# Reshaping a minibinder along the strands of a CYTH domain

A phenylalanine in a loop near the target's C-terminus is the landmark of this site, which also takes in several β-strands. The target is a CYTH domain-containing protein from Actinomycetes, and its partner is a 63-residue minibinder.

Target sequence: MQIEYEARFLSIDVDKATAVLREHGAELHQPRTLMRRVVFKNNDIDAAGGWLRLRDEGHQTTLTYKQSTADVSAIDTILEAEITVSGFDETHHLLTAMGFQALRYQENYREEWRLGDLRFDFDTWPDLDTYLEIEGPGQESVKTAAMMLGLDMNTASFGSVDEVYLAILDRDILTEERLVFVAGAAGVPIEK

Starting binder: SDIKVTVKFYVNEDGNIVYDATASAEKDGVTISVELEVELPQPDDAEVDALIQRAVDRLEALL

Modelled complex:
């Protein structure tokens, strides 16, 4: 069994943070890559509290079934089942042909750095400042990495990106059909 | 297959630490995961270990 710990920090100065990472011998593992996703449902999975996510991650494409369930001893429980698929456009067309409804299309950029057993993911979403996720083998290693970057653990944040939009911008992106960068608008699958 | 656990942690608006534990494993080419979120004000190591074990137990019930 392998255990990793993760914390997230909003509103990061990327140039400052990556300069510090490089000075400490960190390596760029994944250059800034456009990620894109479509969320699908049909009546049956919607009734079960579920949805599908098809995501182009640059290096692979994944298809994920997610289901939210209530647990008497936890606030929220999310079940996931994920596979890799051969192509984003092909899978989109297959799901549409099966009668799944494309609900939302969303873009983000991710840039990943590594320093030993630590991972640093810089995520940029439309209209948000870049946020950073630090992952490591223990809480103290994550805390030490945050301090190295001048980050305060008392400012670590939580939630899905849709919760960040509500908190920072008072936007409900779950009601938006498109969440895109202006330069990234091309290539969005259209329903036919 | 081997179980991986990711523990996310952060401080909420009230100054309390919130933990989110996700246990995952691969079975027959599918990655199956269970995510549990629990607010634990100033937890000790045993409380964090109990959260991890609970996520693992829920995952194993699905495998």

All structures and binding changes here are computed, not measured. Target residues are labelled as such; all others are the binder's.

Initially, binder strand 1 pairs with the backbone of target Gln2, Glu4 and Glu6, and strand 3 with target Ile78, Glu80 and Glu82. Each mutant is compared with the parent sequence, the best design so far.

## 1. Positions 19, 29, 35 and 54

Is p.Tyr19Leu + p.Gly29Arg + p.Glu35Trp + p.Arg54Tyr a gain-of-affinity combination?

Prediction: No, it reduces affinity, and the parent sequence stays.

On strand 3, Trp35 still touches target Ile78 but loses the backbone hydrogen bond. In the helix, Tyr54 trades arginine's bonds to target Asp71 and Ser73 for packing against target Ile75. Positions 19 and 29 remain peripheral. The lost polar links may matter, but no replacement is tested alone.

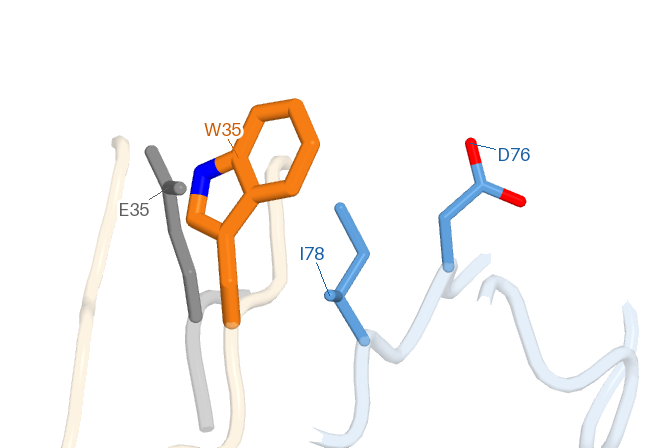
The p.Glu35Trp replacement, with the old side chain gray, the new one orange, and target Asp76 and Ile78 blue. Here and below, any dashes link polar atoms that lie close in one sampled model; the description keeps to bonds found in a majority of the models.

## 2. Positions 3 and 35

Consider p.Ile3Tyr + p.Glu35Leu: good idea or bad idea for binding?

Prediction: Neither, really. Binding holds steady, and the mutant is set aside.

On strand 1, Tyr3 meets target Met1 and Gln2 as isoleucine does. Leu35 retains target Ile78 and removes a negative charge beside target Glu80, while Val5 loses target Ile3.

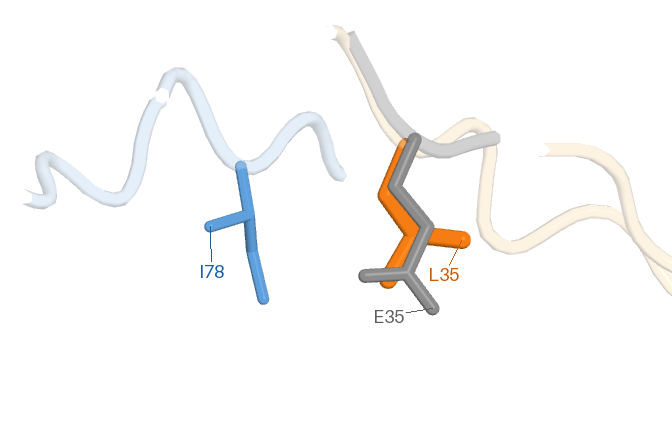
The p.Glu35Leu replacement beside target Ile78.

## 3. Positions 37 and 39

True or false: p.Glu37Gln + p.Glu39Phe would boost affinity.

Prediction: False; affinity stays level, and neither replacement is kept.

On strand 3, Gln37 removes a like charge near target Asp76 but only grazes the surface, and Phe39 finds no lasting partner.

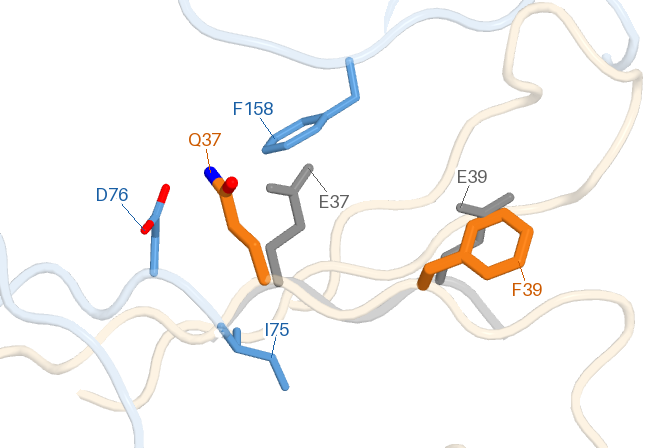
The p.Glu37Gln + p.Glu39Phe replacements with target Ile75, Asp76 and Phe158.

## 4. Position 35

Is p.Glu35Phe a gain-of-affinity replacement?

Prediction: No, affinity is unchanged, as is the parent sequence.

Phe35 preserves the backbone bond and packing with target Ile78, while contacts elsewhere come and go. Since removing the acid brings no net benefit, repulsion from target Glu80 is probably minor.

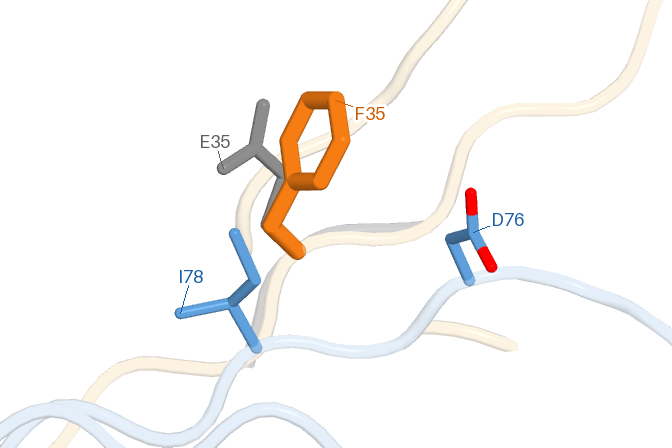
The p.Glu35Phe replacement near target Asp76 and Ile78.

## 5. Positions 10 and 36

Is p.Tyr10Glu + p.Leu36Phe a good or bad idea for binding?

Prediction: Neither. Binding holds steady, so the parent sequence remains.

On strand 1, Glu10 gives up tyrosine's contact with target Ala156 but hydrogen-bonds to the backbone of target Phe158. Position 36 switches from target Thr77 to target Ile75. These exchanges may roughly cancel.

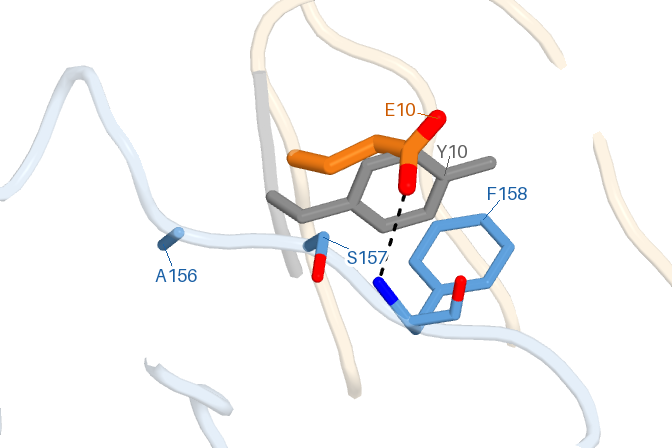
The p.Tyr10Glu replacement with target Ala156, Ser157 and Phe158.

## 6. Positions 8, 10, 35 and 37

True or false: p.Lys8Gln + p.Tyr10Glu + p.Glu35Arg + p.Glu37Arg would strengthen binding.

Prediction: False; affinity stays level, and nothing carries forward.

Arg35 and Arg37 replace like-charge encounters with salt bridges to target Asp76 and Glu163, respectively. Gln8 hydrogen-bonds to target Glu6, and Glu10 to target Phe158. Such pairings may only repay the cost of stripping water from polar groups.

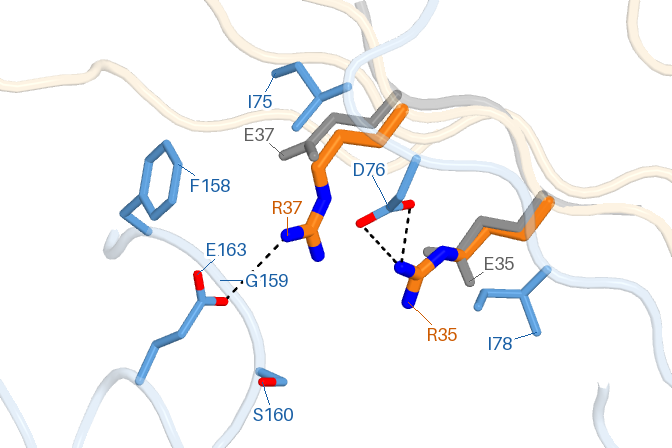
The p.Glu35Arg + p.Glu37Arg replacements amid target residues including Ile75, Asp76, Ile78 and Glu163.

## 7. Position 11

Does p.Val11Arg bring a gain in affinity?

Prediction: No, affinity is unchanged, and valine stays.

Val11, on strand 1, only brushes the target. Arginine hydrogen-bonds to target Asn154 and pairs its backbone with target Ala156, but ordering a long, flexible side chain may offset those gains.

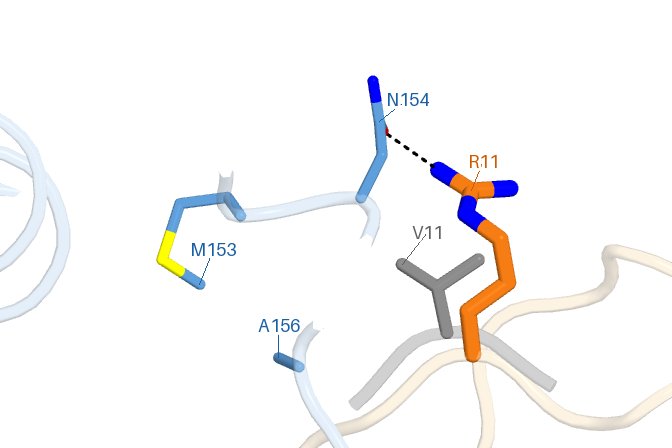
The p.Val11Arg replacement with target Met153, Asn154 and Ala156.

## 8. Positions 3 and 10

How about p.Ile3Val + p.Tyr10Phe: good or bad for binding?

Prediction: Neither. Binding holds steady, and the parent sequence stands.

Val3 keeps target Met1 and Gln2, and Phe10 still lies against target Ala156, Ser157 and Phe158. Isoleucine's extra carbon and tyrosine's hydroxyl both appear dispensable.

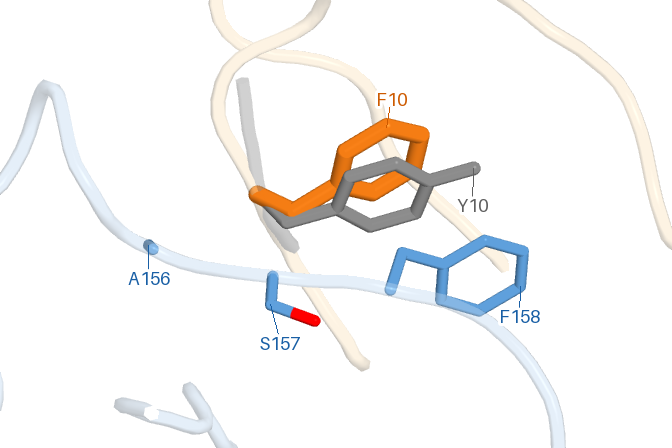
The p.Tyr10Phe replacement beside target Ala156, Ser157 and Phe158.

## 9. Positions 8, 20, 36 and 54

True or false: p.Lys8Asn + p.Asp20Tyr + p.Leu36His + p.Arg54Leu would raise affinity.

Prediction: False; affinity goes down, and the mutant is dropped.

The shorter Asn8 scarcely reaches target Glu6, Tyr20 finds no partner, and His36 meets target Ile75 instead of target Thr77. Leu54 cannot reproduce arginine's bonds to target Asp71 and Ser73. That loss echoes mutant 1, though neither case isolates it.

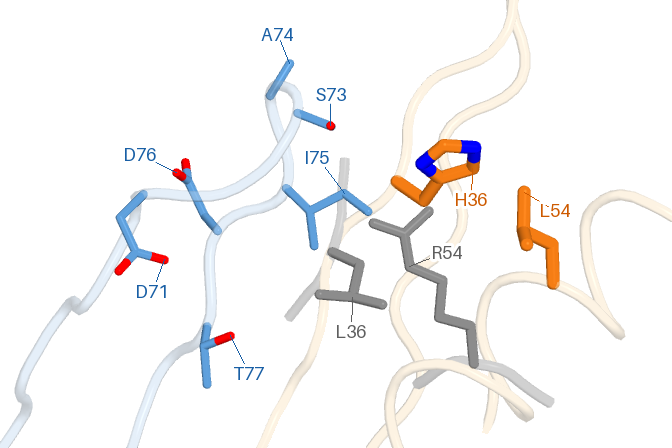
The p.Leu36His + p.Arg54Leu replacements amid target residues including Asp71, Ser73, Ile75 and Thr77.

## 10. Position 58

Is p.Arg58Lys a gain-of-affinity replacement?

Prediction: Yes, affinity improves, and this becomes the parent sequence.

In the helix, Arg58 forms a salt bridge with target Asp71, whereas Lys58 keeps the charge but has no stable contact. Lys4 also comes near the like-charged target Arg119. These contacts do not explain the improvement.

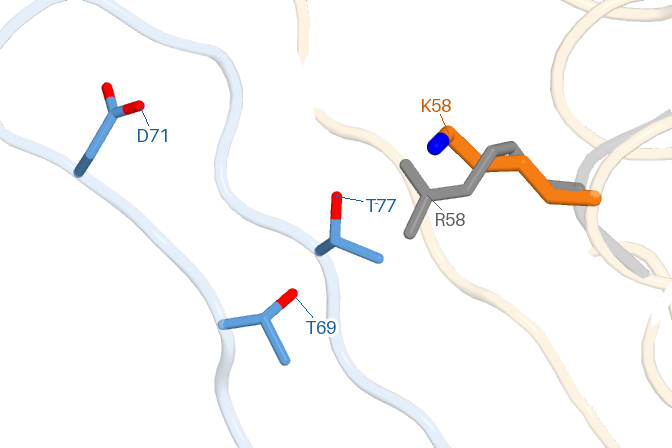
The p.Arg58Lys replacement with target Thr69, Asp71 and Thr77.

## 11. Positions 20 and 47

Take p.Asp20Asn + p.Glu47Ala: good idea or bad idea for binding?

Prediction: Good idea, affinity rises sharply. Both replacements join the parent sequence.

On strand 2, neutral Asn20 rests against target Phe158, where aspartate makes no lasting contact. Helix position 47 stays off the interface. Shedding negative charge may suit this acidic site, but the two effects cannot be separated.

The binder also shifts. Thr31 now pairs with target Glu80, Val30 meets target Leu79, and Phe9 reaches target Lys143, while Lys4 loses its salt bridge to target Glu4.

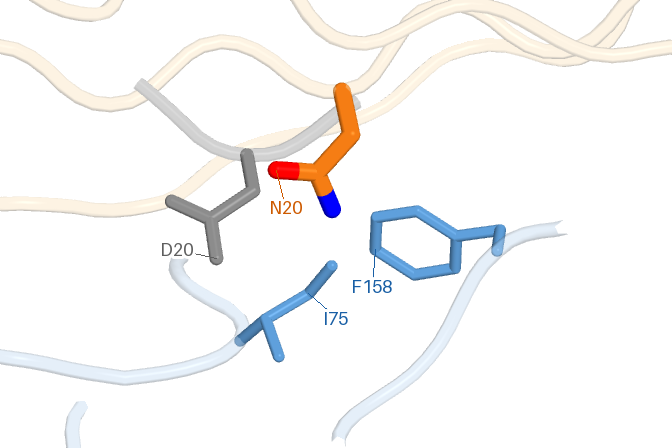
The p.Asp20Asn replacement with target Ile75 and Phe158.

## 12. Positions 5, 17, 35 and 58

True or false: p.Val5Ala + p.Ile17Pro + p.Glu35Tyr + p.Lys58Leu would boost affinity.

Prediction: False; affinity falls steeply, and the parent sequence is retained.

The smaller Ala5 loses target Met1, and Leu58 loses the hydrogen bond that lysine now makes to target Ser73. As the binder moves, position 35 transfers its backbone pairing from target Ile75 and Asp76 to target Ile78, and Phe9 parts from target Tyr5 and Glu6. Pro17, lacking an amide hydrogen, may also distort strand 2. No single cause can be assigned.

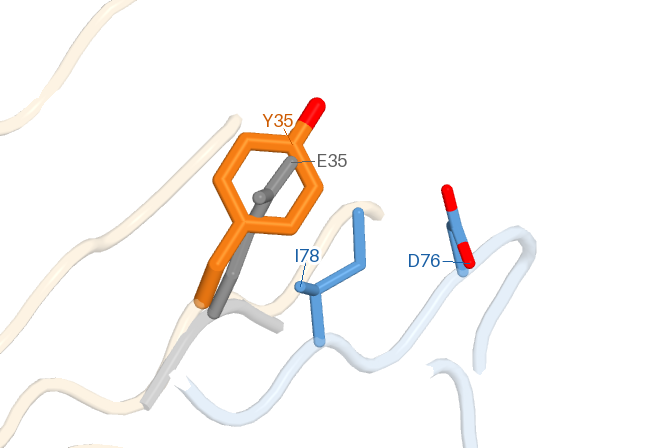
The p.Glu35Tyr replacement near target Asp76 and Ile78, with the old binder laid onto the new pose.

## 13. Position 36

Does p.Leu36Ile bring a gain in affinity?

Prediction: No, it reduces affinity, so leucine stays.

Leu36 touches target Ala74, whereas isoleucine touches target Ile75. Thr31 and Ser33 return to their starting backbone partners, and Lys8 and Asn20 lose target Phe158. Branching nearer the backbone may disfavor the parent sequence's strand alignment.

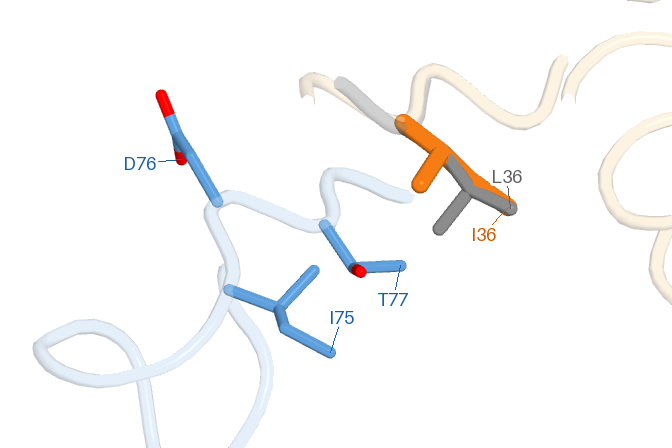
The p.Leu36Ile replacement near target Ile75, Asp76 and Thr77, with the old binder laid onto the new pose.

## 14. Position 30

Consider p.Val30Lys: good idea or bad idea for binding?

Prediction: Bad idea; binding drops sharply, and the mutant is discarded.

On strand 3, Val30 lies against target Leu79. Lysine gives up that hydrophobic contact and merely skims target Glu80 without a salt bridge, suggesting that this patch prefers a nonpolar partner.

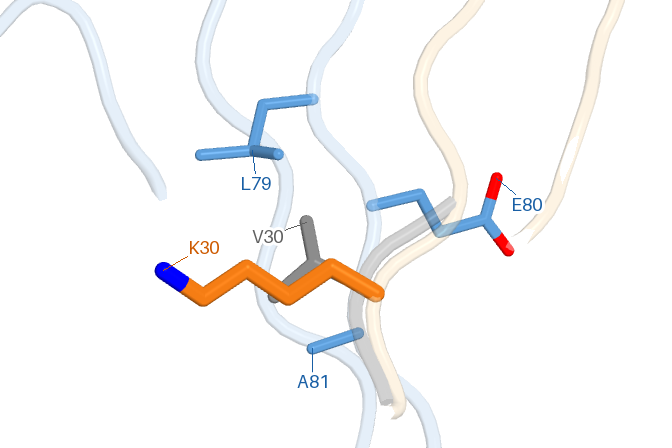
The p.Val30Lys replacement with target Leu79, Glu80 and Ala81.

## 15. Positions 4, 30, 43 and 59

True or false: p.Lys4His + p.Val30Trp + p.Pro43Glu + p.Leu59Ala would raise affinity.

Prediction: True, affinity goes up, and all are kept.

The broad ring of Trp30 retains target Leu79 and adds target Tyr65, Glu80 and Ala81. In a loop, Glu43 gains a salt bridge to target Lys143, though it also nears the acidic target Glu140. His4 remains marginal, and position 59 stays off the interface. Tryptophan is a plausible contributor, but is not tested alone.

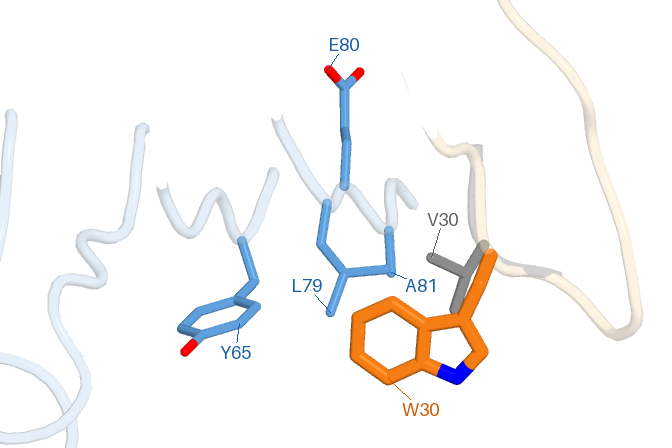
The p.Val30Trp replacement with target Tyr65, Leu79, Glu80 and Ala81.

## The resulting binder

Mutant 15 is the best overall, with a confidently modelled interface and far better predicted binding than the start. It carries p.Lys4His + p.Asp20Asn + p.Val30Trp + p.Pro43Glu + p.Glu47Ala + p.Arg58Lys + p.Leu59Ala.

Final binder: SDIHVTVKFYVNEDGNIVYNATASAEKDGWTISVELEVELPQEDDAAVDALIQRAVDKAEALL

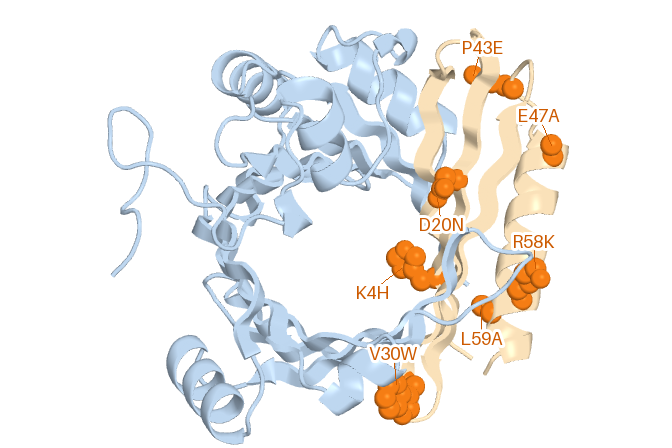
The final complex, with the target pale blue, the binder pale orange, and side chains that differ from the start as orange spheres.

## What this target wants

The predictions favor backbone pairing through binder strands 1 and 3, supported by hydrophobic side chains. Ile3, Val5 and Val7 follow the target's N-terminal strand, while aromatic Phe9 reaches target Tyr5, Val142 and Met153. Positions 3 and 10 tolerate some variety.

The favored combination has a large aromatic at 30 against target Tyr65 and Leu79, a neutral amide at 20 beside target Phe158, leucine at 36, alanine at 47 and lysine at 58.

The predictions argue against lysine at 30 and isoleucine at 36 and, less certainly, against removing Arg54, shrinking Val5 or putting proline in strand 2. Extra salt bridges and hydrogen bonds do not by themselves ensure a predicted gain, so check what each replacement does to packing and strand alignment.